# Mutating a nanobody against copper resistance protein C

The target is copper resistance protein C, a bacterial copper-binding protein from Pseudomonadota.

Target sequence: MKKTAISRGVLALIATGTMVFSQLALAHAHLASSVPAANAAVTPAPQHITLSFTEDVEAAFSGVDVMNAQHKAVGEKARLDGKQHDRLRVDFAQPLTQGAYQVNWHVLSVDGHKTHGSYTFTVK

The binder is a 119-residue nanobody, a single antibody domain with three binding loops, CDR1 to CDR3.

Starting binder sequence: QVKLEESGGGLVQAGRSLRLSCAASEHLSSLEAMGWFRQAPGKERESVAVIVLSDGSTSYADSVKGRFTISRDNAKKTLYLQMNSLKPEDTAVYYCAAVSKRNRALLSWGQGTQVTVSS

The site includes a target loop carrying Glu58, Ala60 and Phe61, and strands carrying His106, Leu108 and Lys114. Numbering runs sequentially along each chain, without an antibody scheme.

Nothing here rests on measurement: every structure and outcome is predicted. Each round mutates the current lead, meaning the best binder so far, beginning with the starting design.

## Round 1: V99E

The binder's Val99, in CDR3, packs against target Phe61. Does V99E leave the predicted affinity intact?

Result: No, predicted affinity drops. Glu99 keeps the Phe61 contact and forms a salt bridge with target Lys114, while binder Arg104 moves away from target Lys77. The contacts do not clearly explain the drop, and the starting design stays.

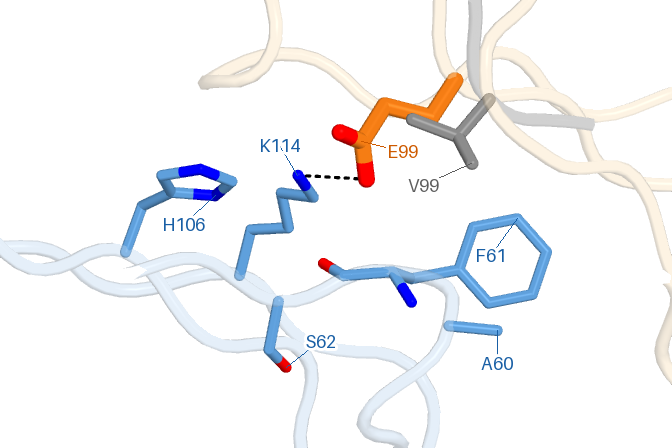
V99E near target Phe61 and Lys114, with the old side chain gray, the new one orange and target residues blue. In every panel, a dashed line is a polar contact in that particular model; some don't hold up in repeat predictions, and the text doesn't count them.

## Round 2: V99E, A105V, L107D

In CDR3, Val99 touches target Phe61; Ala105 touches target His106 and Lys114; Leu107 touches target Phe61, Leu108 and Lys114. Is the target predicted to be bound less tightly after these three mutations?

Result: No, more tightly, and this becomes the current lead. Glu99 and Asp107 both form salt bridges with Lys114, Glu99 hydrogen-bonds to His106, and Val105 meets target His116. Two acids plausibly suit the positively charged lysine. Since V99E alone falls short, the gain needs at least one of its companions.

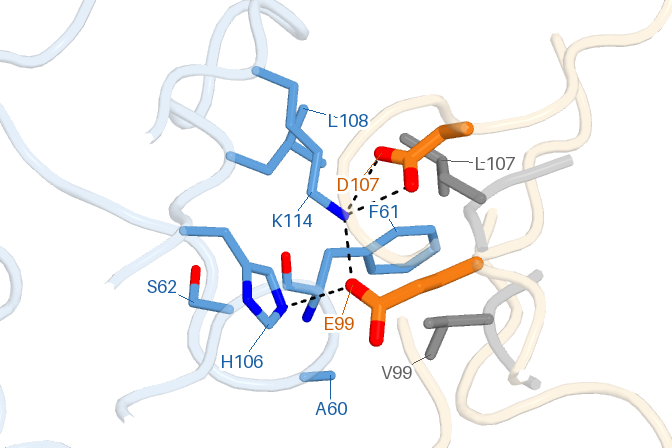
L107D and V99E near target Phe61, His106, Leu108 and Lys114.

## Round 3: V52T, R104V

Val52, in CDR2, packs against target Ala60. Arg104, in CDR3, rests on target His106 and makes a backbone hydrogen bond to target Lys114. Would you expect V52T and R104V to push affinity up or down?

Result: Down, in the prediction. Val104 keeps both contacts, but Thr52 only grazes Ala60, and binder Asp107 loses its salt bridge. That indirect loss may contribute.

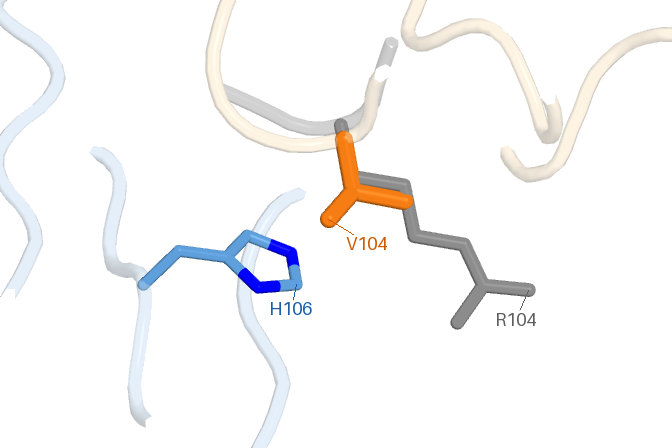
R104V beside target His106.

## Round 4: A97E, E99L, R104H

In CDR3, Ala97 and Glu99 touch target Phe61. Glu99 also bonds to target His106 and Lys114, both of which Arg104 contacts. Do these mutations make a better or a worse predicted binder?

Result: A much worse one, with no reliable model of the complex. Placing a charge against Phe61 at position 97 while removing the acid at 99 could be costly, but there are no contacts to check.

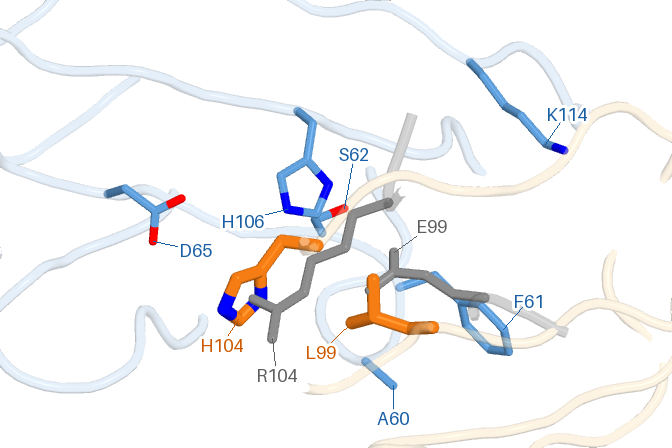
E99L and R104H near target Phe61, His106 and Lys114.

## Round 5: A97Y, V105W, D107F

Binder Ala97 touches target Phe61, Val105 touches target His116, and Asp107 pairs with target Lys114. Do three aromatic replacements leave the modelled affinity intact?

Result: No, it falls sharply. Tyr97 adds a contact with target Leu108, and Trp105 spreads across target His106, Lys114 and His116. However, Phe107 cannot form the salt bridge, and binder Ala33 and Val50 leave target Ala60. The added packing apparently does not repay these losses.

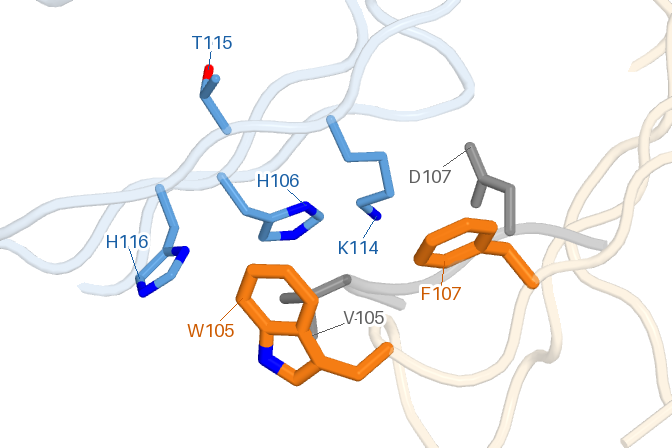
V105W and D107F near target His106, Lys114 and His116, with the old binder laid onto the new pose.

## Round 6: E99N, V105Q

Binder Glu99 bonds to target His106 and Lys114, while Val105 rests on target His116. Is the target predicted to be held less tightly after E99N and V105Q?

Result: Yes, less tightly. Neutral Asn99 keeps only its packing on target Phe61, and Gln105 trades His116 for His106 and a backbone bond to Lys114. The missing charge is a plausible cause, though the mutations are not separated.

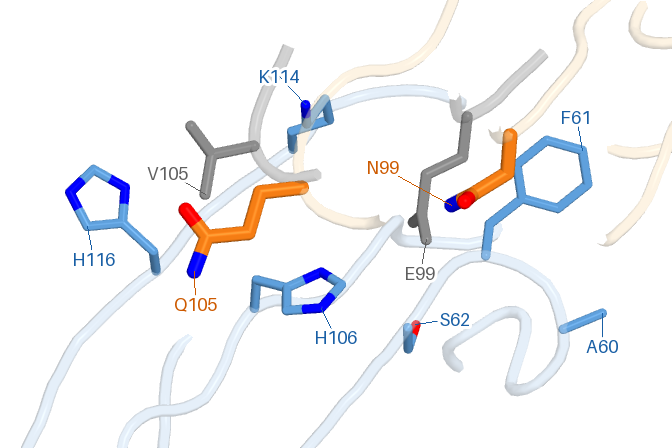
E99N and V105Q near target Phe61, His106, Lys114 and His116.

## Round 7: R104V

Binder Arg104 lies against target His106, with a backbone bond to target Lys114. In your view, does R104V alone move predicted affinity up or down?

Result: Down. Val104 preserves both interactions, so the contacts leave the drop unexplained.

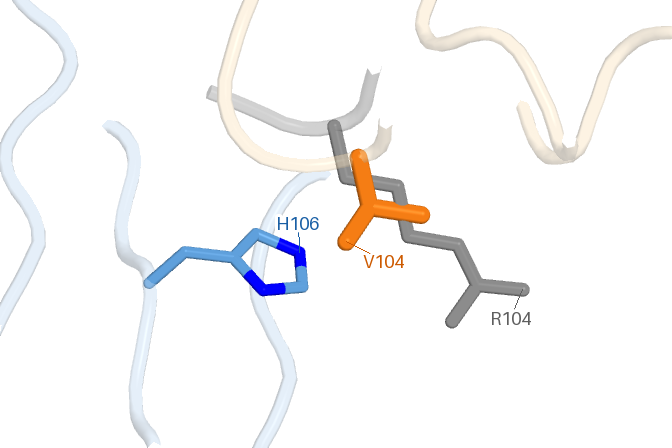
R104V next to target His106.

## Round 8: L106E

The binder's Leu106, in CDR3, has no consistent contact with the target. Does L106E give a better or a worse predicted binder?

Result: A better one, which becomes the current lead. Glu106 makes no consistent contact either, so any explanation is tentative. A charged side chain may suit the solvent better or influence the loop's shape.

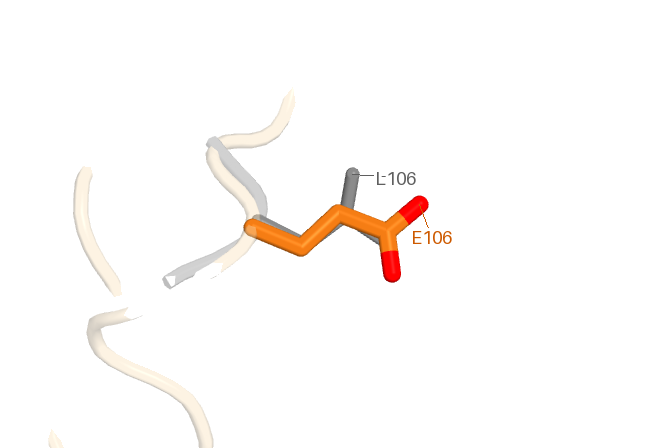
L106E, with no target residue close enough to draw.

## Round 9: V50Y, V105T, D107Q

Val50, in CDR2, packs against target Glu58, Ala60 and Phe61. Binder Val105 touches target His116, and Asp107 pairs with target Lys114. Does predicted affinity survive these three mutations intact?

Result: No, it drops steeply. Tyr50 loses Glu58, Thr105 keeps His116, and Gln107 offers Lys114 a hydrogen bond in place of a salt bridge. Losing that charge may matter, but no single mutation can be blamed.

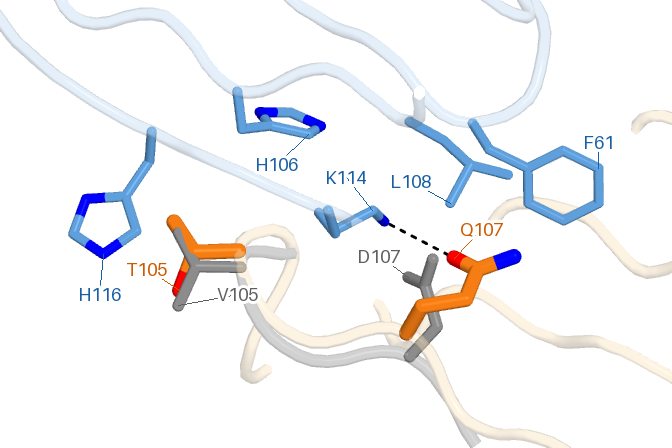
D107Q and V105T near target Phe61, Lys114 and His116.

## Round 10: V50F

Binder Val50 sits against target Glu58, Ala60 and Phe61. Will the modelled grip loosen after V50F?

Result: Yes, greatly. Phe50 touches the same residues, but binder Phe37 loses Phe61, and the hydrogen bond to Glu58 passes from binder Ser47 to Ser59. The ring may disturb its neighbors without supplying a polar bond of its own.

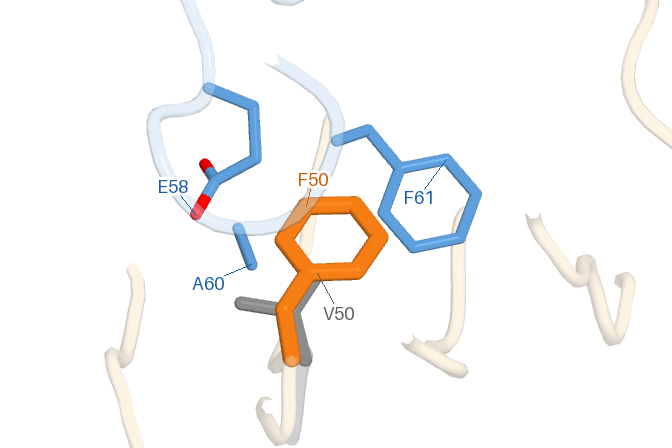
V50F against target Glu58, Ala60 and Phe61.

## Round 11: R104V

In the current lead, which now carries Glu106, Arg104 forms a salt bridge with target Asp65 besides contacting target His106 and Lys114. Would you expect R104V to push affinity up or down here?

Result: Neither direction, the prediction suggests, and the lead is unchanged. Val104 loses only the salt bridge, which therefore seems to add little. Compared with round 7, this shows that a mutation's predicted effect can depend on its background.

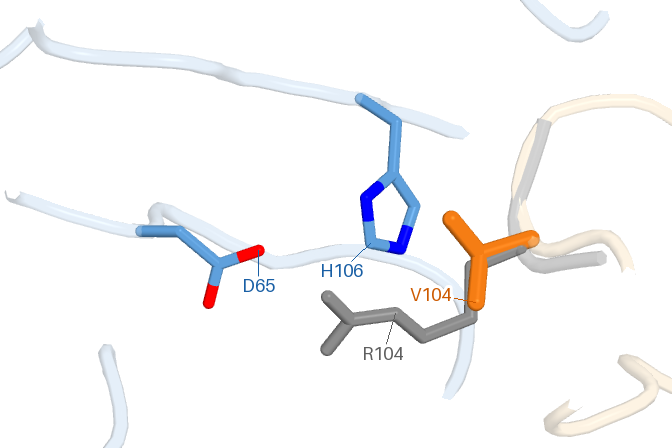
R104V near target Asp65 and His106.

## Round 12: V52I, E99D, R104K

Binder Val52 touches target Ala60, Glu99 bonds to target His106 and Lys114, and Arg104 contacts those two and target Asp65. Do these conservative swaps make a better or a worse predicted binder?

Result: A far worse one. Ile52 keeps Ala60. The shorter Asp99 retains the salt bridge but loses the His106 bond, and Lys104 keeps only its His106 packing. Preserving charge seems insufficient when reach and shape change.

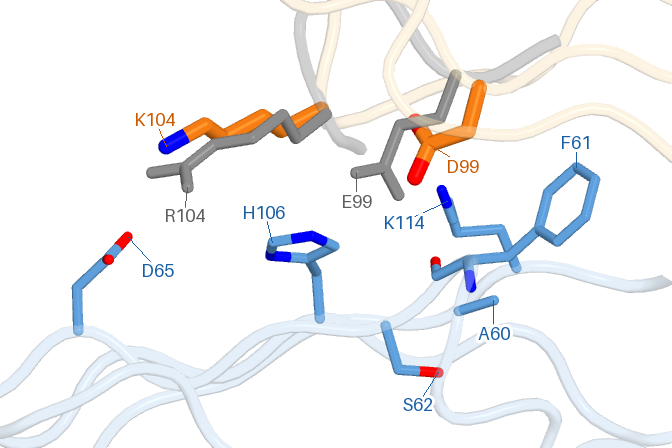
E99D and R104K near target Asp65, His106 and Lys114.

## Round 13: E99V, D107L

Binder Glu99 and Asp107 both touch target Phe61 and pair with target Lys114. Does restoring their starting residues leave predicted affinity intact?

Result: No, it falls a long way. Val99 and Leu107 still pack on Phe61, but both salt bridges vanish. This supports the inference that the patch favors acidic partners over purely hydrophobic ones.

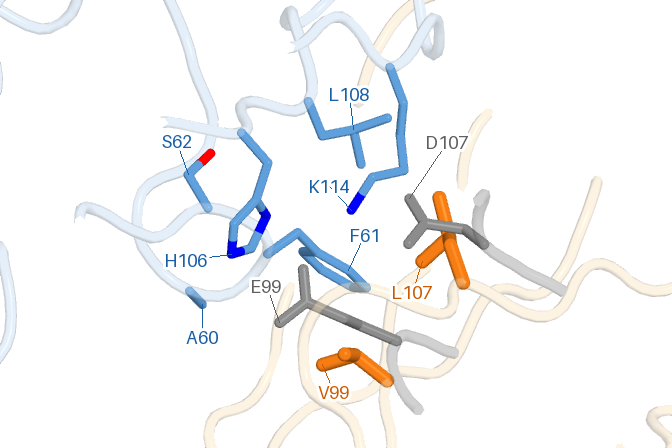
D107L and E99V near target Phe61, Leu108 and Lys114.

## Round 14: V50T, A98L, E99D

Binder Val50 touches target Glu58, Ala60 and Phe61; Ala98, in CDR3, just brushes Phe61; Glu99 bonds to target His106 and Lys114. Is looser binding predicted after these mutations?

Result: Yes, much looser. Thr50 keeps only Phe61, Leu98 gains a backbone bond to Lys114, and Asp99 again misses His106. Binder Arg45 and Ser47 lose hydrogen bonds to the target backbone, suggesting that the disturbance reaches the framework.

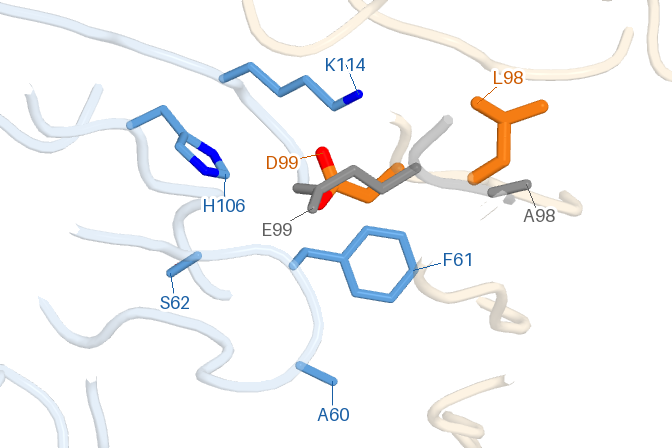
E99D and A98L near target Phe61, His106 and Lys114.

## Round 15: A33Y

Ala33, in CDR1, packs against target Ala60 and Phe61. Which way do you think A33Y moves predicted affinity?

Result: Sharply down, and no dependable pose emerges. There is probably too little room here for a ring.

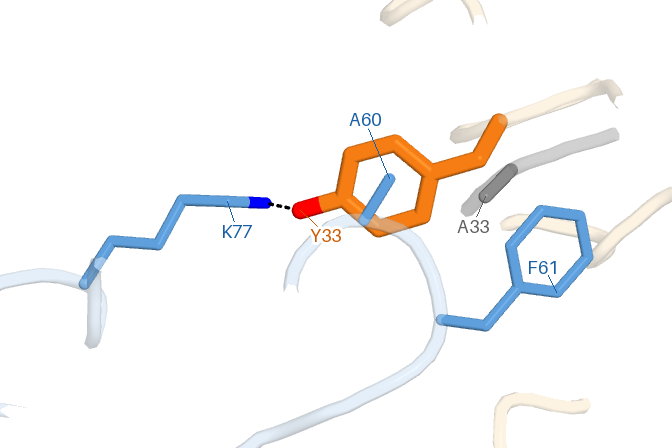
A33Y near target Ala60, Phe61 and Lys77.

## Round 16: A33T, V105G

Binder Ala33 touches target Ala60 and Phe61, and Val105 touches target His116. Would you judge the predicted binder better or worse after A33T and V105G?

Result: Far worse, again without a reliable complex. Even threonine may crowd position 33, although glycine could also make CDR3 too flexible.

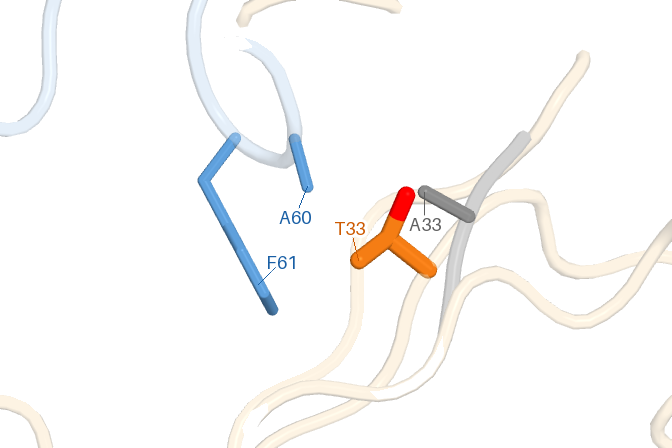
A33T near target Ala60 and Phe61.

## Round 17: V50Y, V52T

Binder Val50 packs against target Glu58, Ala60 and Phe61, and Val52 against Ala60. Do V50Y and V52T leave the computed affinity intact?

Result: No, it actually increases, and this becomes the current lead. The pose shifts: Tyr50 keeps all three contacts, hydrogen-bonds to Glu58 and reaches target Leu108, while Thr52 only skims Ala60. Binder Glu44 leaves the like-charged target Asp111 and bonds to target His28.

Tyrosine's hydroxyl may supply what Phe50 lacks. Yet each mutation also appears in an earlier unfavorable combination, so the credit goes to the pair.

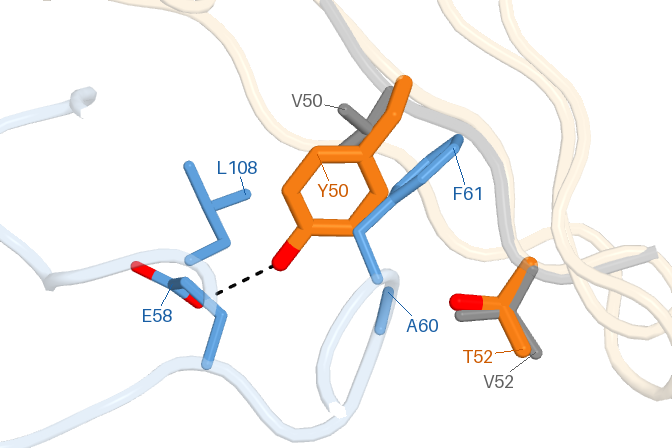
V50Y and V52T near target Glu58, Ala60, Phe61 and Leu108, with the old binder laid onto the new pose.

## Round 18: Y50F, E99D, D107E

Binder Tyr50 hydrogen-bonds to target Glu58. Glu99 now pairs with target Lys77 and bonds to the backbone of target Phe61, while Asp107 pairs with target Lys114. Is the target predicted to be bound less tightly after these mutations?

Result: Yes, far less tightly. The pose shifts again. Phe50 loses the Glu58 bond, Asp99 switches to Lys114, and Glu107 touches that lysine without a salt bridge. The hydroxyl and the lengths of both acids may all matter.

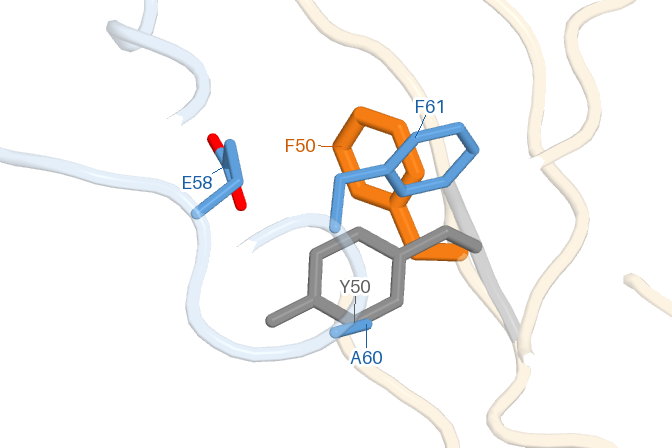
Y50F near target Glu58, Ala60 and Phe61, with the old binder laid onto the new pose.

## What this target wants from a binder

The best design comes from round 17 and carries V50Y, V52T, V99E, A105V, L106E and L107D. It is predicted to bind far better than the start, with a confidently modelled interface.

Final binder sequence: QVKLEESGGGLVQAGRSLRLSCAASEHLSSLEAMGWFRQAPGKERESVAYITLSDGSTSYADSVKGRFTISRDNAKKTLYLQMNSLKPEDTAVYYCAAESKRNRVEDSWGQGTQVTVSS

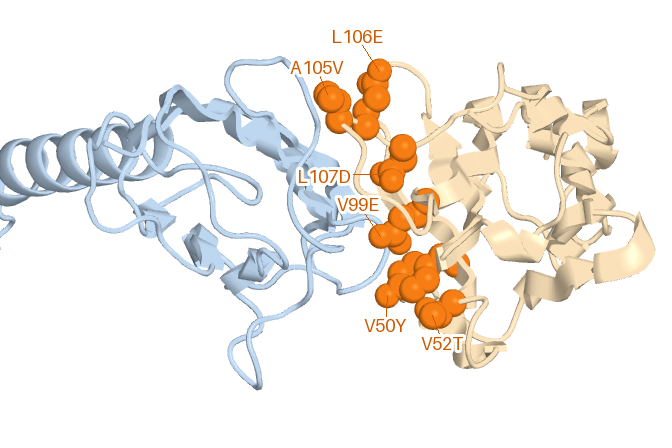
The final complex, with the target pale blue, the binder pale orange and side chains differing from the start as orange spheres.

The predictions favor surrounding target Phe61, here with binder Ala33, Phe37, Tyr50, Ala97, Glu99 and Asp107. Around that hydrophobic center, they favor well-placed polar partners: binder Glu99 for target Lys77, Asp107 for target Lys114, and Tyr50, accompanied by Thr52, for target Glu58. Framework residues Arg45 and Ser47 add backbone hydrogen bonds, and binder Glu106 is favored over leucine despite making no steady contact.

The predictions argue against enlarging Ala33, placing phenylalanine at 50, or removing both acids at 99 and 107. With less certainty, because other mutations come along, they also disfavor enlarging Ala97, shortening Glu99 or replacing Asp107.